Nanobody substitutions against an Hsp90 ATPase activator homologue domain

The target is the Activator of Hsp90 ATPase homologue 1/2-like C-terminal domain-containing protein from Bacteroidota.

Target sequence: MSESMIINEKIAFKSNKKEVWNLLTDPGMTKKYMFGCAVLSDWNLGSSITWKGLTEGGDEIIYVKGRITEIIEGERVSFTMFDPNMGIEDKPENYINLTYTLEDSETGTILQLIQEGFEGVENAEKRYPSEEPIC

Starting nanobody, numbered sequentially along the chain: QVQLVESGGGLVQAGGSLRLSCGASGTIFSFLSMGWYRQASGKQRELVASIRSDGTTNYADSVKGRFTISRDNAKNTVYLQMNSLKPEDTAVYYCKARLNLGVPRPPYWGQGTQVTVSS

Predicted structure:
């Protein structure tokens, strides 16, 4: 049951690893393509990491909070993630792990995205990707 | 500013075909999972077809074998080829985009395009 809830995706880019790393870590870049959502972190082991945006009413909202658990600049970053808007308790058991790994390819870069640790998270099925409309 | 723009809807006779297009701008298309949903008058919005960034597809049982979803990453566009149309396919068709970066963001929706299948 629990370990079947792992998301493992690869995304191909024509851009080089440095450019893809900037797409993932630069708040100005994420703001442009993530619907106004800016990633904020000092990008060090143990640093906080947040994704922040604006509601339709113009108020600031934190979509995700967590901490960096591994980082090799330009290559790999792992962090914990908690959604403060799900109505569940902010405690370690309700965090998942996300890892971005960049590898060179013949035509650019492959980004591997792994999401794991859904076992024991309250409402984990709501966090696991769904084709159903939200709202 | 992200925009999804549907086109290709219209009136068609039963047994006919239509091709819907959804152009995405203001984001990085490679990060998107795309889908088509429809809502008939008085009914709930339902999934028709979806396509992941790697090309993996999924279809509602009611449209399997008749509808084909595809994407053209170079044109930032997702398509729905609808063949053998039935009056029951009459609905507003919506394009949906969801970001595949693991950050839980609500999906983005287009404004919809009407498809009407006459008998």
């Amino acid at each position: 049951m629990s370990e079947s809830m792992i998301i493992n995706e690869k995304i191909a880019f024509k851009s080089n690893k440095k450019e893809v790393w900037n797409l993932l870590t630069d708040p100005g870049m994420t703001k442009k393509y993530m619907f106004g959502c800016a990633v904020l972190s000092d990008w060090n082991l143990g640093s906080s990491i947040t994704w922040k945006g604006l509601t339709e009413g113009g108020d600031e909202i934190i979509y995700v909070k967590g901490r960096i658990t591994e980082i090799i600049e330009g290559e790999r970053v792992s962090f914990t993630m908690f959604d403060p808007n799900m109505g569940i308790e902010d405690k370690p058991e309700n965090y998942i792990n996300l890892t971005y790994t960049l590898e060179d390819s013949e035509t650019g870069t492959i980004l591997q995205l792994i999401q794991e640790g859904f076992e024991g998270v309250e409402n984990a099925e709501k966090r696991y990707p769904s084709e159903e409309p939200i709202c | 500013q992200v925009q999804l723009v549907e086109s290709g809807g219209g009136l068609v006779q039963a047994g006919g075909s239509l091709r819907l297009s959804c152009g995405a701008s203001g984001t990085i298309f490679s990060f998107l999972s795309m889908g088509w949903y429809r809502q008939a008058s008085g009914k709930q919005r339902e999934l028709v077809a979806s396509i992941r960034s790697d090309g993996t597809t999924n279809y509602a049982d009611s449209v399997k074998g008749r509808f084909t979803i595809s994407r053209d990453n170079a044109k930032n566009t997702v398509y729905l080829q609808m063949n053998s149309l039935k009056p029951e396919d009459t609905a507003v068709y919506y394009c949906k985009a969801r970001l595949n970066l693991g950050v839980p963001r609500p999906p983005y929706w287009g404004q919809g395009t009407q498809v009407t299948v006459s008998s």

All structures and effects on binding here are computed, not measured.

1. The first mutant combines Thr27Asn, Phe31Leu and Leu101Tyr, and the predicted result is a large loss against the starting design, which remains the current lead. Originally, CDR1's Thr27 hydrogen-bonds to the backbone of target Tyr33, Phe31 sits against target Ile11, Phe13 and Tyr33, and CDR3's Leu101 meets target Tyr33 and Met34. The mutant cannot be placed reliably, so the cause stays open.

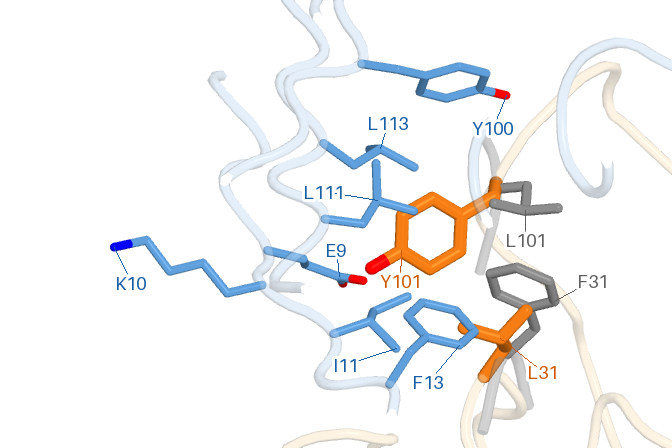
Leu101Tyr and Phe31Leu are laid onto the earlier pose near target Ile11, Phe13 and Tyr100, with old side chains gray, new ones orange and target residues blue. These views use one predicted model apiece and draw its polar contacts as dashes; the text follows the consensus of the predictions, so the two can differ.

2. Ser30Ala, Arg52Glu and Gly102Glu versus the current lead: a large predicted advantage to the lead. No dependable pose emerges. CDR2's Arg52 had a salt bridge with target Glu9, so reversing its charge could cause repulsion, while Glu102 brings a charge near target Met81 and Leu98. Either could contribute.

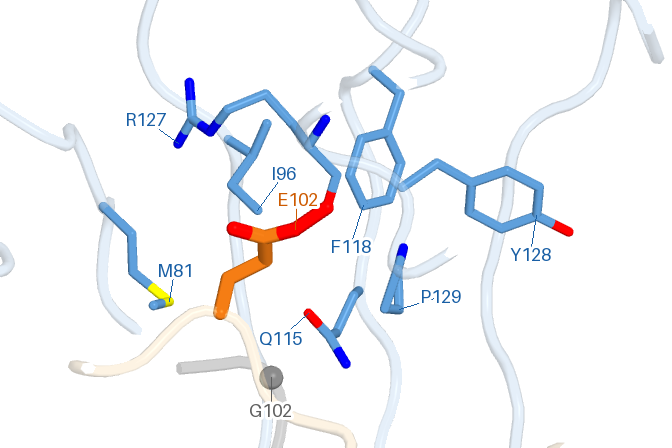
Gly102Glu is shown with target Met81, Gln115 and Arg127.

3. With Gly26Glu, Ser50Pro and Asn100Ala, affinity is estimated to be lower than the current lead's. Proline lacks the hydroxyl through which CDR2's Ser50 bonded to target Glu131. Glu26 finds no lasting partner, and Ala100, like the asparagine, only grazes the target. The pose moves, and binder Thr27 loses its hydrogen bond.

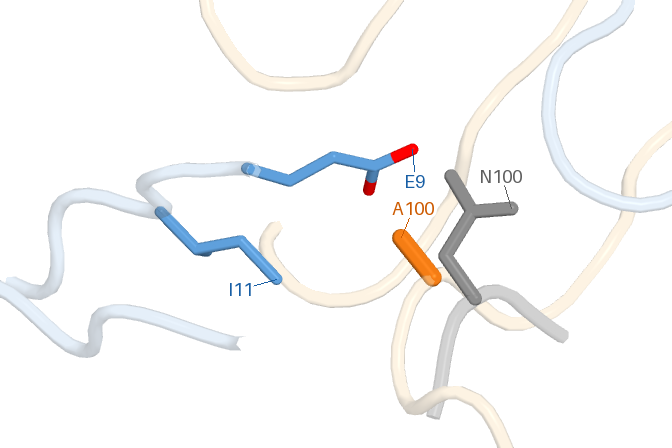
Asn100Ala is shown with target Glu9 and Ile11.

4. Ile28Glu, Lys96Phe and Pro107Trp leave the modelled hold on the target much looser. CDR1's Ile28 lay against target Leu23 and Tyr33, a greasy surface ill suited to glutamate, and that contact disappears. Phe96 removes a positive charge near target Glu131 and Glu132. Trp107 adds packing along target Ser130 to Pro133, evidently without compensating.

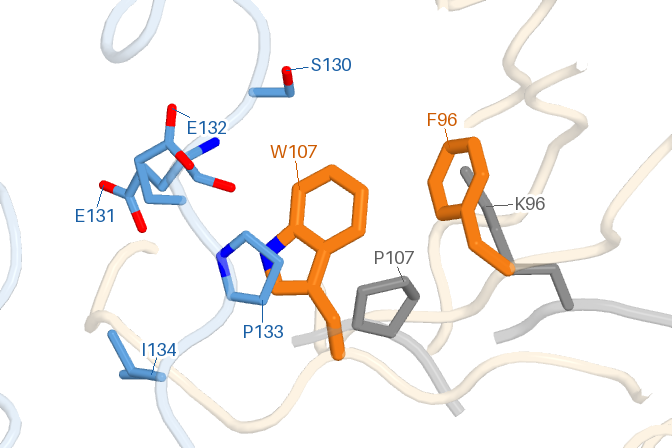
Pro107Trp and Lys96Phe are shown with target Ser130 through Ile134.

5. Phe31Trp alone gives a predicted affinity loss. The larger ring keeps target Phe13 and Tyr33 but loses Ile11. The nanobody also shifts, breaking the hydrogen bonds from its Tyr37 and Ser50 to target Glu131. Tryptophan is probably too bulky for this hydrophobic patch.

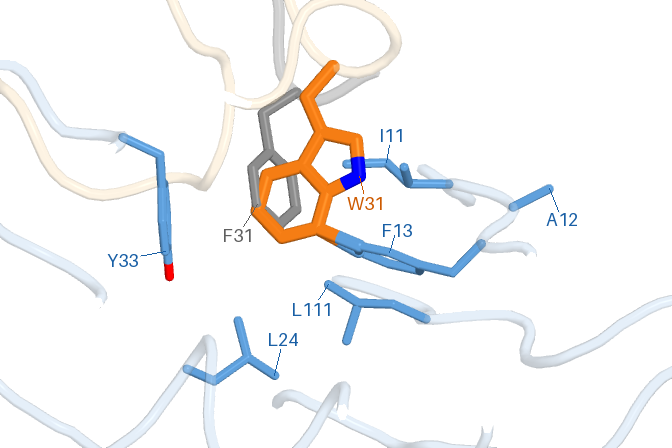
Phe31Trp is shown with target Ile11, Phe13 and Tyr33.

6. Relative to the current lead, Tyr108Leu makes a better predicted binder, and it becomes the new lead. Both side chains, at the end of CDR3, rest against target Phe35. Elsewhere, binder Phe31 reaches target Leu111, Leu32 reaches target Phe35 and Pro106 reaches target Tyr63, although binder Arg105 loses its hydrogen bond to that tyrosine. The benefit may lie in this resettling.

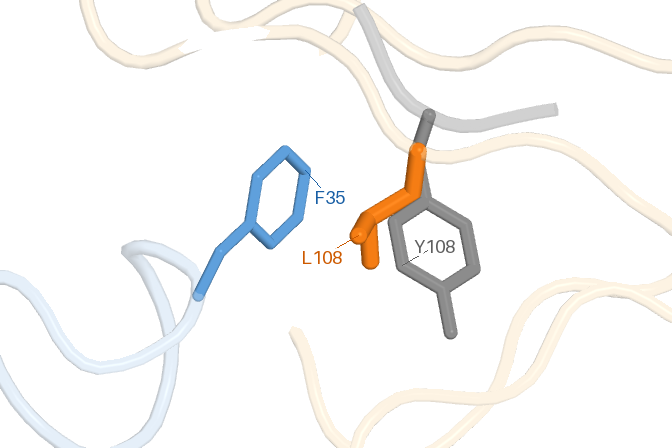
Tyr108Leu is shown with target Phe35.

7. For Gly102Trp, the computed result is a large loss against the current lead. The glycine's backbone hydrogen-bonded to target Arg127. Tryptophan instead presses against target Val64, Met81, Gln115 and Arg127, while its CDR3 neighbors suffer: Leu101 loses a backbone bond to target Tyr100, and Val103 loses target Met34 and Val64. The loop likely needs glycine's small size or flexibility.

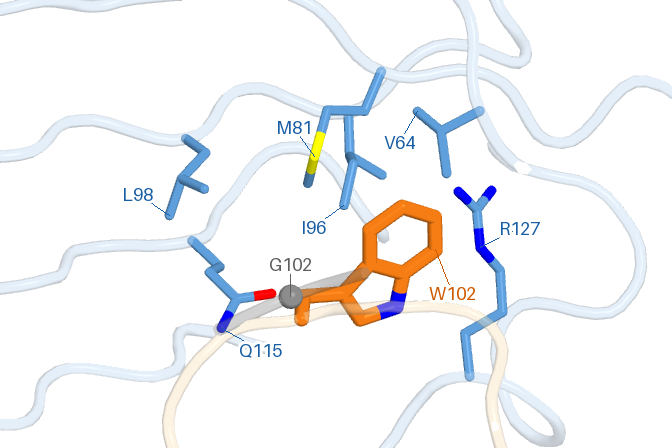
Gly102Trp is shown with target Val64, Met81, Gln115 and Arg127.

8. Pro106Lys versus the current lead: a wide predicted advantage to the lead. Proline lay against target Tyr63, whereas lysine merely brushes target Phe35. Binder Leu101 also loses target Met34, and Pro104 loses target Asp83. Proline's rigid ring may hold CDR3 in shape.

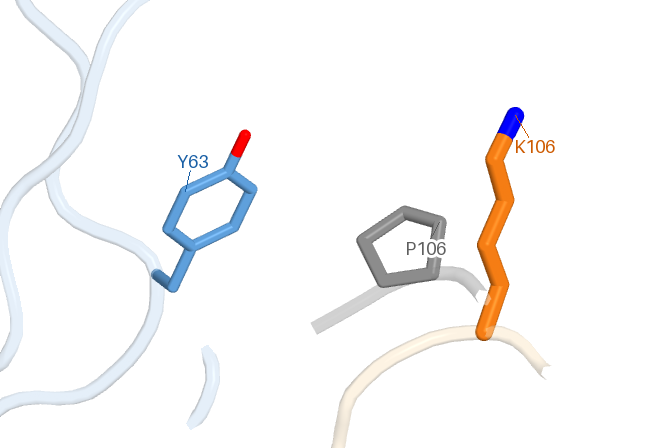
Pro106Lys is shown with target Tyr63.

9. The mutant with Phe31Leu, Gly102Val and Pro106Arg has an estimated affinity far below the current lead's. Leu31 no longer reaches target Leu24 or Leu111. Val102 trades the backbone bond to target Arg127 for contact with target Met81 and Leu98, Arg106 hydrogen-bonds to target Tyr63, and the pose shifts. This fits the single substitutions at 102 and 106, though blame cannot be divided.

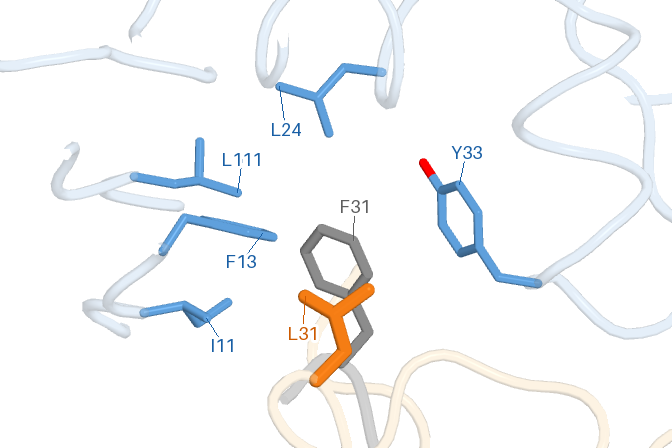
Phe31Leu is shown with target Ile11, Phe13, Leu24, Tyr33 and Leu111.

10. Pro104Ile leaves the predicted hold looser. This CDR3 proline nestled against target Val64 and Asp83, while isoleucine only skims target Tyr63 and Val64. The compact ring and its backbone bend seem to matter more than hydrophobicity.

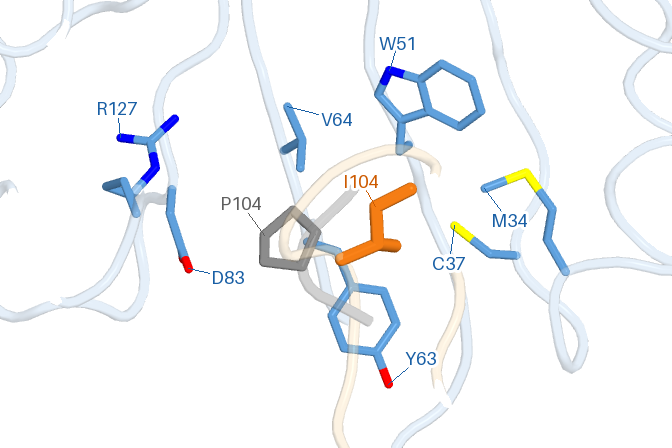
Pro104Ile is shown with target Tyr63, Val64 and Asp83.

11. Ser50Val, Pro104Tyr and Pro107Gly give a predicted drop in affinity. Tyr104, like isoleucine, fails to reproduce proline's packing. Gly107 gives up contact with target Ile134 and may loosen the loop, and Val50 loses an already faint contact with target Glu131.

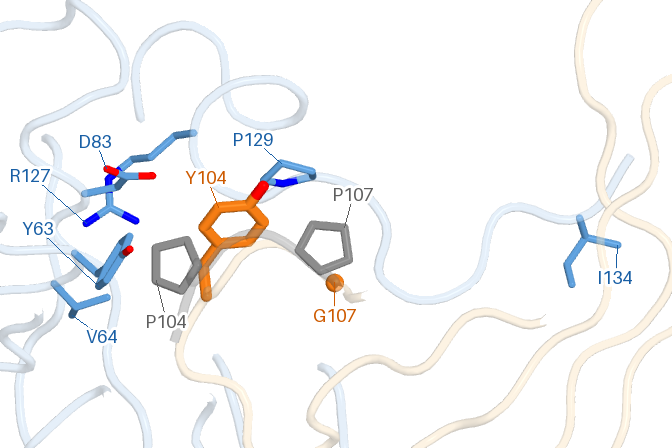
Pro104Tyr and Pro107Gly are shown with target Tyr63, Val64, Asp83 and Ile134.

12. Ser53Gly and Leu99Pro make a roughly equivalent predicted binder, so the current lead stays. CDR2's Ser53 had little contact to lose, and CDR3's Pro99 covers target Met34 and Phe35 as leucine did. Binder Thr27 switches its hydrogen bond from the backbone of target Tyr33 to that of Lys32.

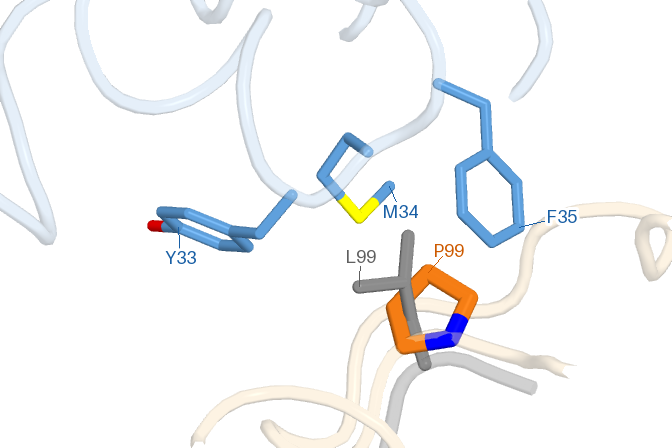
Leu99Pro is shown with target Tyr33, Met34 and Phe35.

13. For Leu108Met, the predicted result is near parity with the current lead, and the substitution is not kept. Methionine leans on target Phe35 just as leucine does, suggesting that this spot accepts various hydrophobic shapes.

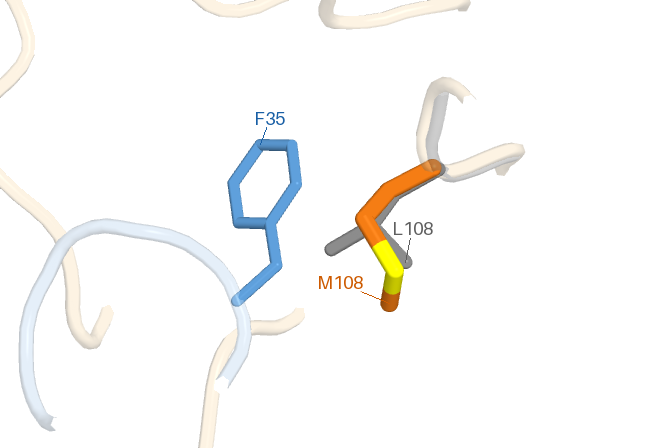
Leu108Met is shown with target Phe35.

14. Ser30Asn, Leu99Pro and Asn100Leu versus the current lead: predicted advantage to the mutant, which takes over. Ser30 and Asn100 hardly engaged the target. Now Asn30 meets target Ile11 and Phe13 and hydrogen-bonds to the backbone of target Ala12. Leu100 fits against target Glu9, Ile11 and Leu113, a largely nonpolar strand surface, and its backbone bonds to target Gln115. Pro99 keeps leucine's contacts. Positions 30 and 100 are plausible sources of the gain, but neither is isolated.

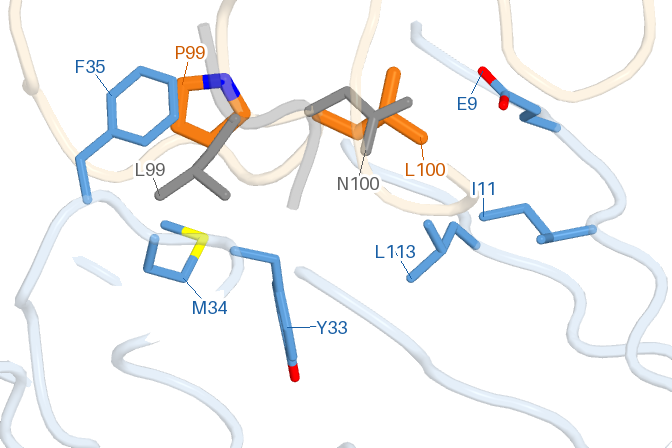
Asn100Leu and Leu99Pro are shown with target Ile11, Met34, Phe35 and Leu113.

15. With Asn58Gln, Leu100Phe and Arg105His, estimated affinity is lower than the current lead's. Phe100 keeps only target Glu9, perhaps because its rigid ring fits less well. Gln58 in CDR2 loses asparagine's hydrogen bond to the backbone of target Glu131. The shorter His105 touches target Phe35 and Tyr63 but makes neither of arginine's hydrogen bonds to them.

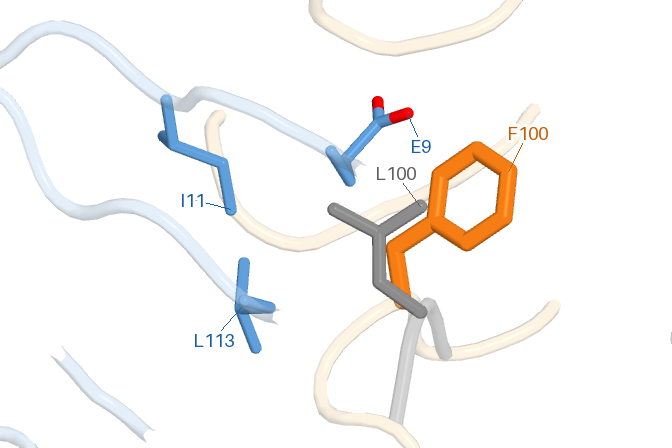
Leu100Phe is shown with target Glu9, Ile11 and Leu113.

16. Phe31Met leaves the predicted hold about as it was, and the current lead keeps phenylalanine. Methionine retains target Phe13, Tyr33 and Leu111 but not Leu23 or Leu24, while binder Ile28 picks up target Leu23. A flexible hydrophobic chain apparently can stand in for the ring.

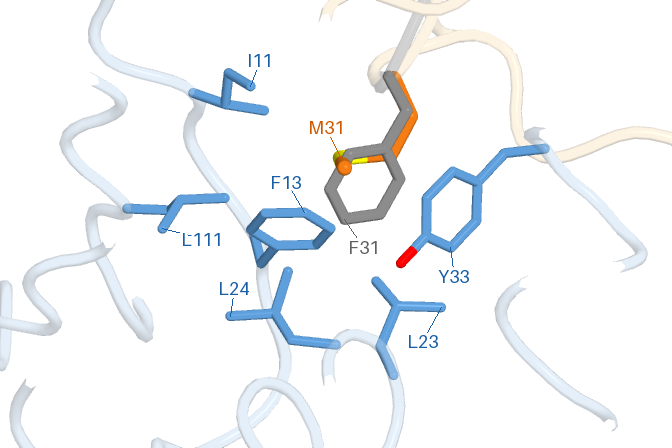
Phe31Met is shown with target Phe13, Leu23, Leu24, Tyr33 and Leu111.

17. Ser53Gly and Leu108Tyr give a predicted affinity gain, and both are kept. Gly53 gives up serine's packing against target Ile11, while the restored Tyr108 still meets target Phe35. Binder Asp54 now reaches target Lys10, Tyr37 packs against target Glu131, and Leu32 moves from target Phe35 to Tyr33. These contacts do not clearly explain the gain. Since leucine was favored at 108 earlier, the preference may depend on the surrounding sequence.

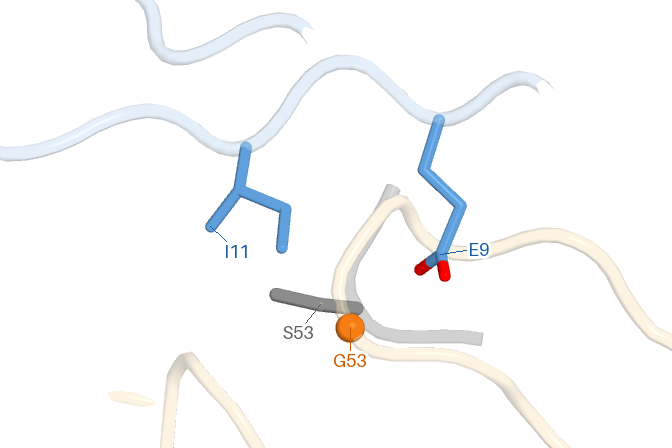
Ser53Gly is shown with target Glu9 and Ile11.

This last mutant is the best overall, with a confidently modelled interface and far better predicted binding than the start. Its net substitutions are Ser30Asn, Ser53Gly, Leu99Pro and Asn100Leu.

Final sequence: QVQLVESGGGLVQAGGSLRLSCGASGTIFNFLSMGWYRQASGKQRELVASIRGDGTTNYADSVKGRFTISRDNAKNTVYLQMNSLKPEDTAVYYCKARPLLGVPRPPYWGQGTQVTVSS

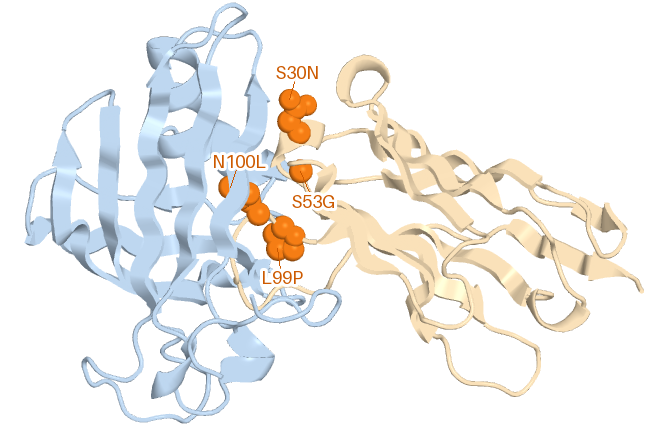
The final complex has the target in pale blue, the binder in pale orange and side chains that differ from the start as orange spheres.

The predictions favor hydrophobic coverage from both CDR1 and CDR3. Binder Ile28 and Phe31 cover the patch around target Phe13 and Tyr33, with methionine tolerated at 31 and Asn30 bonding to the target backbone alongside. Binder Pro99, Leu100, Leu101 and Val103 cover the surface around target Met34 and Leu113, and a hydrophobic residue at 108 meets target Phe35. Gly102, Pro104 and Pro106 are best retained, probably for loop shape.

Positive side chains suit the polar contacts: in the final model, binder Arg52 pairs with target Glu9, Lys96 and Arg98 pair with target Glu131, and Arg105 hydrogen-bonds to target Tyr63. The clearest things to avoid are tryptophan at binder positions 31 or 102, isoleucine at 104 and lysine at 106. Glutamate at 28, 52 or 102 also looks unfavorable, though it appears only alongside other substitutions.